# A minibinder against a Streptomyces phosphopantetheinyl transferase, one substitution at a time

The target is a 4'-phosphopantetheinyl transferase family protein from Streptomyces. Enzymes of this family attach a phosphopantetheine arm to carrier proteins. The binder is a minibinder of 63 residues. Every structure and every outcome below is a computational prediction; no laboratory measurement informs any of them.

Target sequence: MAPFPVGVDAEAVRDLPVATLADDVLTGPEQESVRTAPEGTGRARAFLRCWTRKEAVLKAVGIGIVTDLTALETRAWAPGPAEVAVTAPTPRTVWHVADVVVPDGWTAALAVPADAEPGFTACQVVPGR

Starting design: MIKEFTAPIPVDKLPDEVREVLAENVRKLLEEIFSALNDGYTVTESGFEIRDDTLYIRIYLEN

Predicted structure:
Amino acid sequence: MAPFPVGVDAEAVRDLPVATLADDVLTGPEQESVRTAPEGTGRARAFLRCWTRKEAVLKAVGIGIVTDLTALETRAWAPGPAEVAVTAPTPRTVWHVADVVVPDGWTAALAVPADAEPGFTACQVVPGR
Amino acid sequence: MIKEFTAPIPVDKLPDEVREVLAENVRKLLEEIFSALNDGYTVTESGFEIRDDTLYIRIYLEN
Repeated sequence: MAPFPVGVDAEAVRDLPVATLADDVLTGPEQESVRTAPEGTGRARAFLRCWTRKEAVLKAVGIGIVTDLTALETRAWAPGPAEVAVTAPTPRTVWHVADVVVPDGWTAALAVPADAEPGFTACQVVPGR
Repeated sequence: MIKEFTAPIPVDKLPDEVREVLAENVRKLLEEIFSALNDGYTVTESGFEIRDDTLYIRIYLEN
């Protein structure tokens, strides 16, 4: 079983300038889901759920590959797993993203390749070993 | 046959409690993913370790 890359991101739910950030980070559907969330902490959490899903994918893909976050649809409005398609010239463009349960006040996501062949394993993102 | 999957996953600096909960739940999700592959292998053991802001997930499989 060959390794495959895995990405994880976690964020503290906090106040942030969601309206300012949304135009640079979120797809149209993601912006709509954030706009309909309860004002204040609810919108911050909704935004950060989108953010952690994007960051999990980007970490698994590699830092030089995705340049347009507003085209990276994470479907964070749904609580279950989602398929995320990366519009970049890479061998693997489709990822499964799932929320990871974390303590109150945090949100987190995990990304794995959606289409690995039988016998695929984590592609190690090895820190200098 | 026994196979080992090890996933070194870089994580941002997190409070210890959050990091531990994250690690355990990532381990559980990866275990579920490997169990769902239906490739003739069975997960027999899994675990995690956190060193130097890196989460290491281990999954042991047998066929």

In its modelled pose, the starting design meets the target with its first strand, the loop after it, and one face of its first helix. On the strand, the binder's Lys3 and Phe5 lie against the target's N-terminal Met1 and Phe4, while Ile9 rests on the target's Val6 and Val8. In the loop, Asp12 forms a salt bridge with the target's Lys59, though the target's acidic Asp9 and Glu11 are also close. Leu14 and Pro15 follow, both against the target's Trp106, with Leu14 also touching Ala10.

The helix supplies a mostly greasy face. Val18 sits on the target's Pro103 and Trp106, Val21 on Val102 and Pro103, and Leu22 and Val26 on the target's Val8 and Val100. Leu29 covers the target's Val100 and Leu110, Ile33 meets Val112, and Phe34 reaches Met1 and Phe4. Amid these nonpolar side chains, Asn25 hydrogen-bonds to the backbone of the target's Val101. This design is the first template.

## 1. L37R

The first variant carries L37R, near the end of the binder's first helix. The substitution brings a predicted gain, and the variant becomes the new template. Leu37 has only a light contact with the target's Met1. Arg37 instead lies near the target's Ala116, Glu117 and Phe120, again lightly, and the whole pose shifts. A positive charge near the acidic Glu117 is probably more at home than a leucine, but contacts this slight do not fully explain the gain.

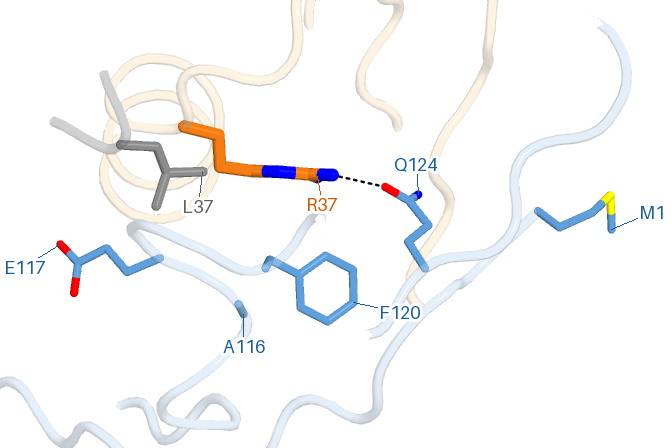
Close-up of L37R, with the old side chain in gray, the new one in orange and target residues, including Met1, Ala116, Glu117 and Phe120, in blue. Throughout, dashed lines are the polar contacts of just the one model drawn; only those that persist from model to model count as bonds in the text.

## 2. V18W

This variant carries V18W, early in the binder's first helix. The predicted effect is strongly negative, and the template stays as it is. In the template, Val18 nestles against the target's Pro103 and Trp106. With Trp18, the modelling no longer settles on a pose that can be trusted, so there are no new contacts to read. The likely problem is size: tryptophan is far bulkier than the valine that fits here.

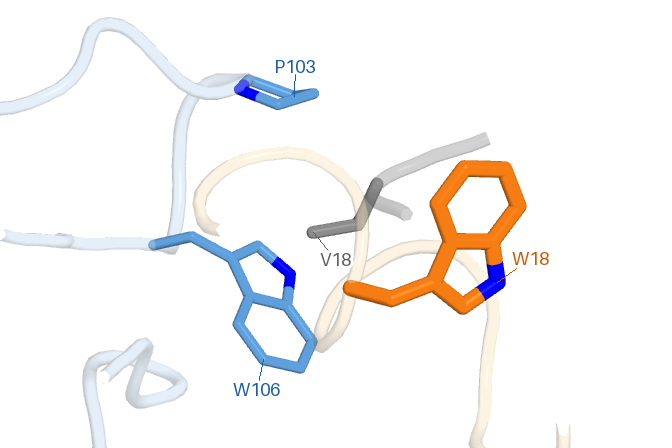
Close-up of V18W, the variant laid onto the earlier design's pose, beside the target's Pro103 and Trp106.

## 3. V21I

This variant carries V21I, one helical turn beyond Val18. Predicted binding is essentially unchanged, so the template is kept. Val21 touches the target's Val102 and Pro103; Ile21 keeps Pro103 but loses Val102. Elsewhere, the binder's Arg37 now lies against the target's Met1. Valine and isoleucine are both nonpolar and differ little in size, which probably explains why so little changes.

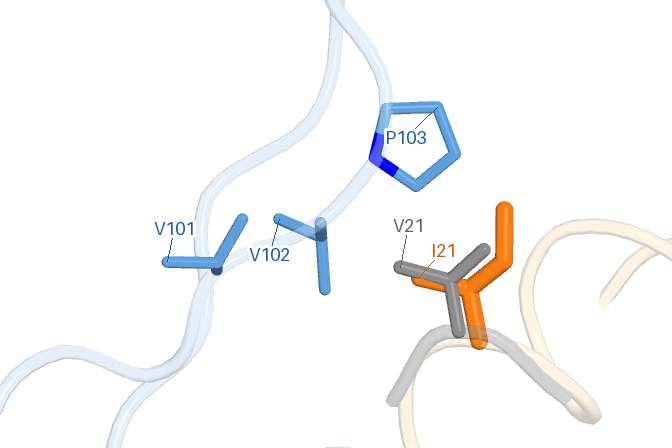
Close-up of V21I, with the target's Val101, Val102 and Pro103.

## 4. D39N

This variant carries D39N, in the loop after the binder's first helix. The predicted effect is neutral, and the substitution is not carried forward. Neither Asp39 nor Asn39 holds a lasting contact with the target, so removing the charge here has little to act on directly. Around it, Arg37 gains a hydrogen bond to the backbone of the target's Pro113, while Val21 loses its contact with the target's Val102.

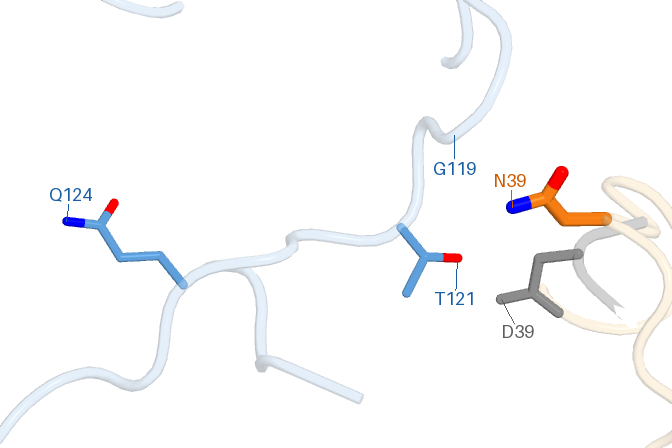
Close-up of D39N, with the target's Gly119, Thr121 and Gln124 nearby.

## 5. V18S

This variant carries V18S, returning to the helix position that faces the target's Pro103 and Trp106. It is predicted to diminish binding severely, and the template remains in place. As with Trp18, no dependable pose emerges, so the new contacts cannot be described. Serine is small and polar, and it probably gives this nonpolar patch too little to hold.

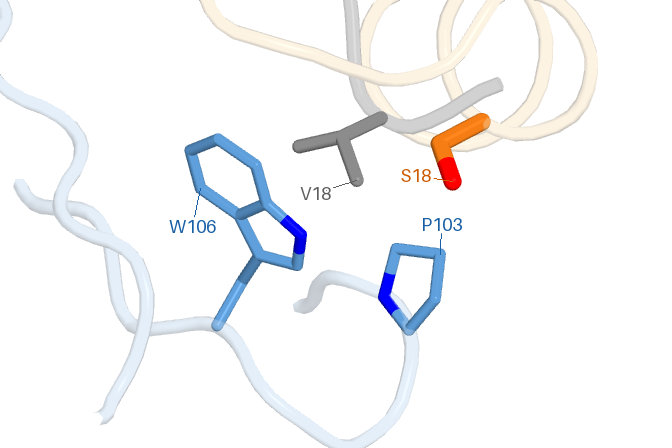
Close-up of V18S, with the target's Pro103 and Trp106.

## 6. F5Y with I33F

This variant carries two substitutions, F5Y on the binder's first strand and I33F late in its first helix. Together they give a predicted loss, and neither is kept. Phe5 sits against the target's Pro3 and Phe4, whereas Tyr5 only grazes Phe4. Ile33 meets the target's Val112 and Glu117; Phe33 keeps Val112, drops Glu117 and adds His96 and Leu110. The pose shifts as well. The weaker hold at position 5 may contribute, but the pair was not separated, so neither substitution can be blamed alone.

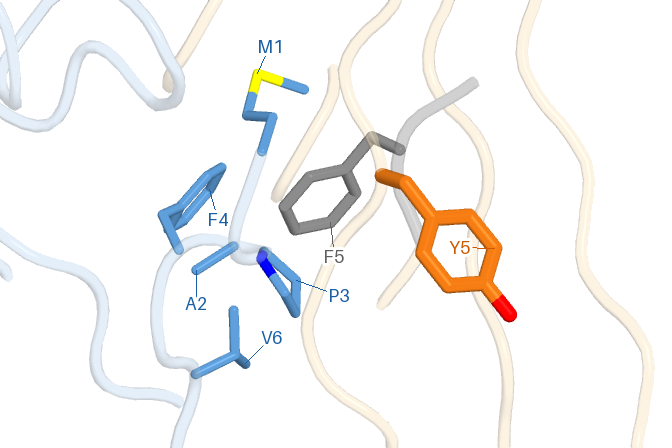
Close-up of F5Y from the paired variant, with the target's Met1, Ala2, Pro3, Phe4 and Val6.

## 7. L29Q

This variant carries L29Q, in the middle of the binder's first helix. Its predicted binding matches the template's, and Leu29 is retained. Leu29 covers the target's Val100 and Leu110. Gln29 still touches both and adds a hydrogen bond from its side chain to the backbone of the target's Asp99, while the pose shifts. Plausibly, the new polar contact offsets the loss of a fully nonpolar side chain.

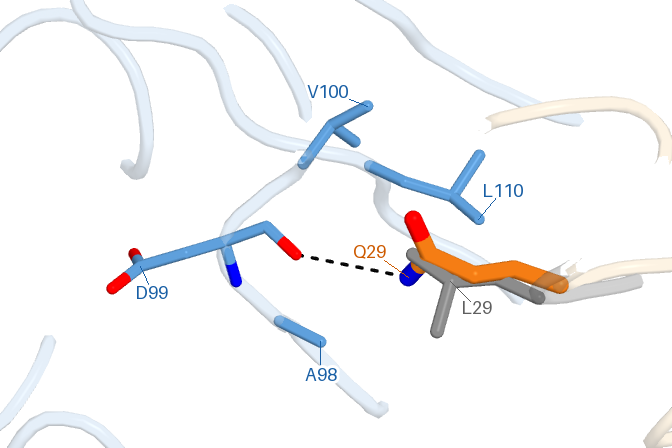
Close-up of L29Q, with the target's Ala98, Asp99, Val100 and Leu110.

## 8. A7I

This variant carries A7I, on the binder's first strand. The substitution is predicted to boost binding, and the variant becomes the new template, now with both Arg37 and Ile7. Ala7 makes only slight contact with the target's Val6, while Ile7 presses firmly against it. Arg37 also settles on the target's Met1, though Phe5 gives up its contact with the target's Phe4. The larger nonpolar side chain probably covers the equally nonpolar Val6 better than alanine can.

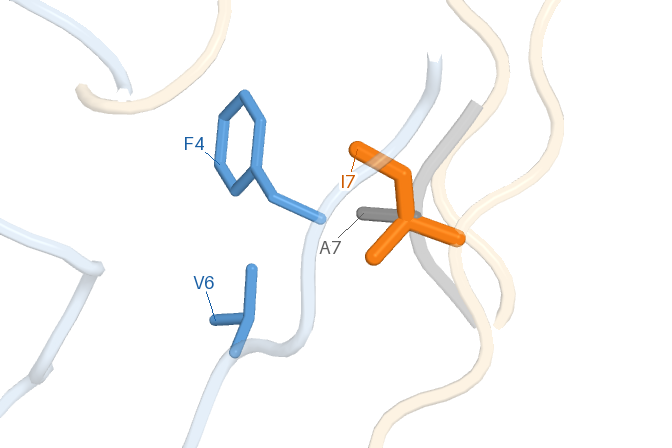
Close-up of A7I, with the target's Phe4 and Val6.

## 9. N25F

This variant carries N25F, at the polar position within the helix's greasy face. A large predicted loss follows, and the template is unchanged. Asn25 uses its side chain to hydrogen-bond to the backbone of the target's Val101. Phe25 cannot do this, but it gathers new contacts with the target's Val100, Leu110, Cys123, Gln124 and Val125. Its neighbors pay for them: Leu22 loses the target's Val102 and Val26 loses Val100, even as Leu30 gains Phe4 and Val6. The likely lesson is that added nonpolar surface does not replace the missing hydrogen bond.

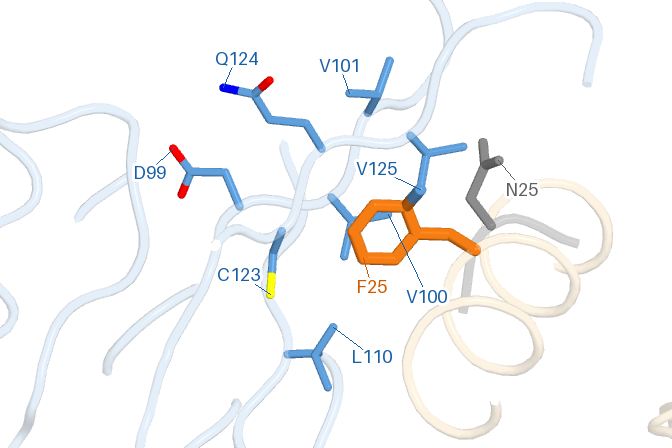
Close-up of N25F, with the target's Asp99, Val100, Val101, Leu110, Cys123, Gln124 and Val125.

## 10. K3M with V18D

This variant carries K3M on the binder's first strand and V18D on its helix. The pair is predicted to diminish binding greatly, and both substitutions are dropped. Lys3 has a faint contact with the target's Met1, and Met3 an equally faint one with Phe4. Asp18 still touches the target's Pro103 but loses Trp106. The pose moves, and Phe5 comes away from the target's Met1, Ala2 and Pro3. A charged side chain probably suits the nonpolar patch under position 18 poorly, though this variant cannot separate that effect from K3M.

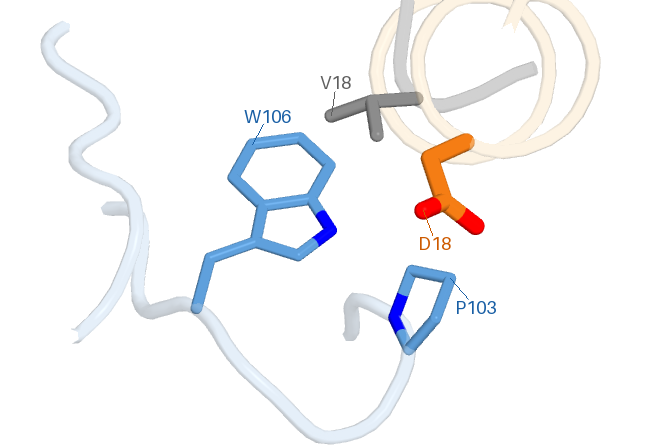
Close-up of V18D from the paired variant, with the target's Pro103 and Trp106.

## 11. V21I

This variant carries V21I once more, now on the template that includes Ile7. The predicted effect is again close to nil, and Val21 stays. Ile21 repeats its earlier behavior, holding the target's Pro103 and letting go of Val102. The two side chains are alike in character, so the position appears to accept either on both templates.

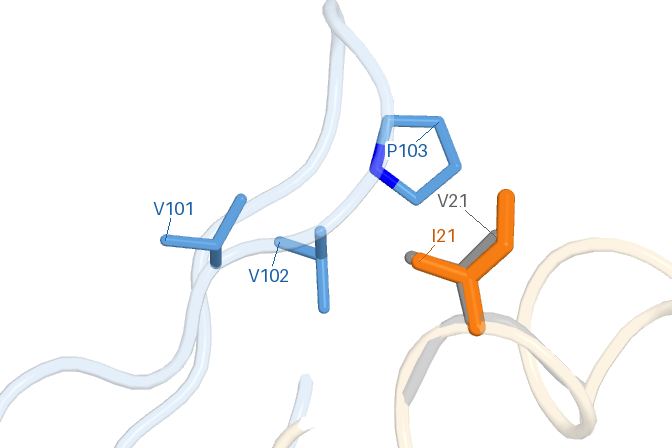
Close-up of V21I on the later template, with the target's Val101, Val102 and Pro103.

## 12. L14F

This variant carries L14F, in the loop leading into the binder's first helix. The predicted effect is negative, and the template holds. Leu14 touches both Ala10 and Trp106 of the target; Phe14 keeps Ala10 but loses Trp106. The pose shifts, Phe5 loses the target's Ala2, and Asp12 moves out of the close range of the target's Asp9 that put like charges together. That last change might have been expected to help, yet it does not rescue the variant. Phenylalanine's greater bulk probably fits this spot less well than leucine.

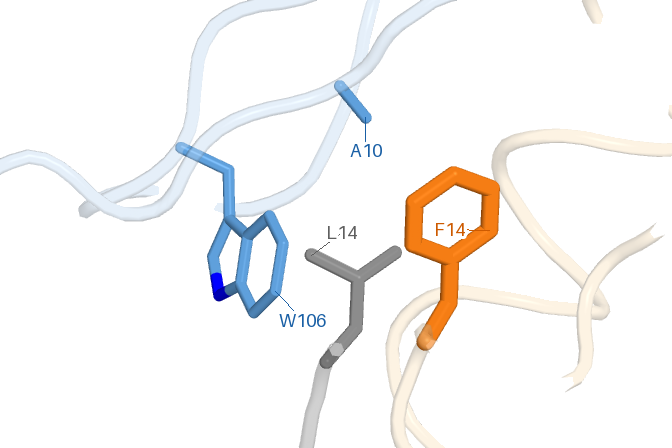
Close-up of L14F, with the target's Ala10 and Trp106.

## 13. L29Q with D39P

This variant carries L29Q in the binder's first helix and D39P in the loop beyond it. The pair yields a predicted gain and becomes the new template. Leu29 touches the target's Val100, Leu110 and Val125. Gln29 keeps the first two and hydrogen-bonds to the backbone of the target's Asp99. Asp39 only brushes the target's Met1, and Pro39 has no lasting contact. The pose shifts: the binder's Met1 reaches the target's Val125, and Arg37 touches Asp115 and hydrogen-bonds to the backbone of Pro113, while Phe5 leaves the target's Met1, Ala2 and Pro3.

L29Q alone was neutral on an earlier template, and D39P has not been tried alone. The gain therefore belongs to the pair, and the contacts do not show how it is shared.

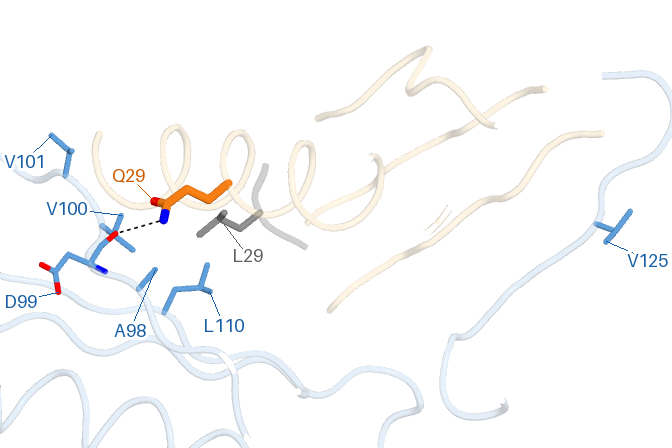
Close-up of L29Q from the paired variant, with the target's Ala98, Asp99, Val100, Val101, Leu110 and Val125.

## 14. E4L

This variant carries E4L, on the binder's first strand. Predicted binding stays level, and Glu4 is kept. Glu4 lightly meets the target's Gln124 and Val126, and Leu4 just as lightly meets Val125. The binder's Met1 loses its own contact with Val125. With so little contact before or after, a switch from charged to nonpolar probably has little to work on.

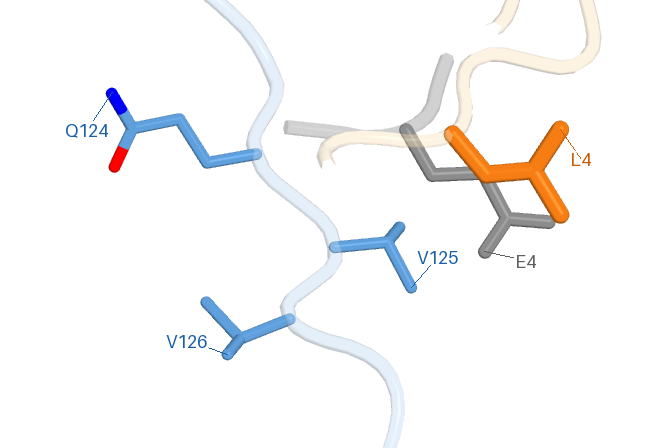
Close-up of E4L, with the target's Gln124, Val125 and Val126.

## 15. I7A

This variant carries I7A, which restores the starting design's alanine on the first strand. A predicted loss results, and Ile7 remains in the template. Ile7 lies against the target's Val6, whereas Ala7 has only a passing contact with Phe4. Phe5 regains the target's Phe4, but Ile33 loses Val112. The smaller side chain probably leaves Val6 poorly covered, in keeping with the gain seen when isoleucine was introduced.

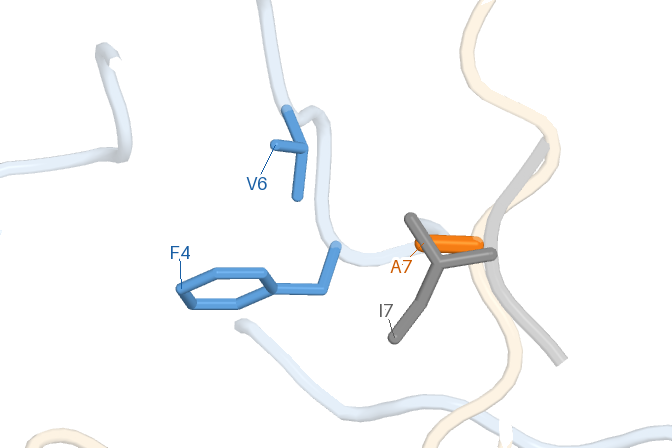
Close-up of I7A, with the target's Phe4 and Val6.

## 16. L30W

This variant carries L30W, on the binder's first helix. The predicted effect is strongly negative, and the template is retained. Leu30 rests on the target's Leu110. Trp30 abandons it for Phe4, Val6 and Val112, and Ile7 gains Phe4. Meanwhile, Arg37 loses both its packing and its salt bridge with the target's Asp115. Tryptophan's bulk is probably accommodated only by disturbing contacts elsewhere.

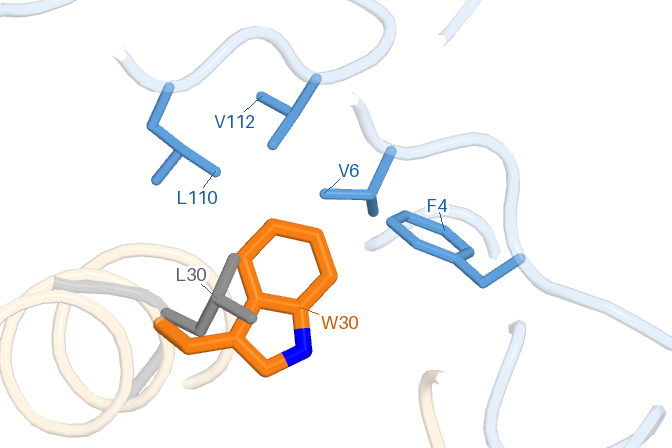
Close-up of L30W, with the target's Phe4, Val6, Leu110 and Val112.

## The best design

The best design is the template from variant 13. It differs from the starting design by A7I, L29Q, L37R and D39P, and its predicted gain over that start is large.

Final design: MIKEFTIPIPVDKLPDEVREVLAENVRKQLEEIFSARNPGYTVTESGFEIRDDTLYIRIYLEN

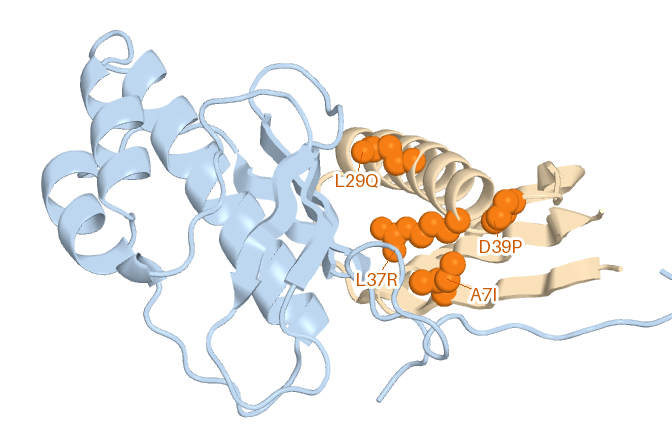
The whole final complex, with the target in pale blue, the binder in pale orange and the side chains that differ from the start as orange spheres.

## What this target wants from a binder

The predictions favor a mostly nonpolar helix face laid across the target's Val100, Val102, Pro103, Trp106 and Leu110. Position 18 is the most demanding. Valine suits the patch formed by Pro103 and Trp106, while tryptophan and serine each bring a severe predicted loss, as does aspartate when paired with K3M. A medium-sized nonpolar side chain is favored there. Position 21 is more forgiving, accepting valine or isoleucine. Leucine is favored over phenylalanine at position 14 and over tryptophan at position 30.

Polar groups are favored where they have a partner. Asn25 pairs with the backbone of the target's Val101, and replacing it with phenylalanine is costly despite many new contacts. Gln29 can pair with the backbone of Asp99, but it is neutral alone and part of a gain only alongside D39P. Arginine is favored over leucine at position 37, where the final pose gives it a salt bridge with the target's Asp115. Asp12 likewise pairs with the target's Lys59, but no variant tests it.

On the first strand, position 7 favors isoleucine over alanine against the target's Val6, a preference seen in both directions. Position 4 shows none between glutamate and leucine. Phe5 and Ile33 are best left alone for now, since their only test changed both and lost.

What the predictions advise against is bulk for its own sake. Phe14, Phe25 and Trp30 all fare worse than the smaller residues they replace, and the last two do so while gaining contacts. Here, keeping the whole set of contacts in register appears to matter more than adding surface at one point.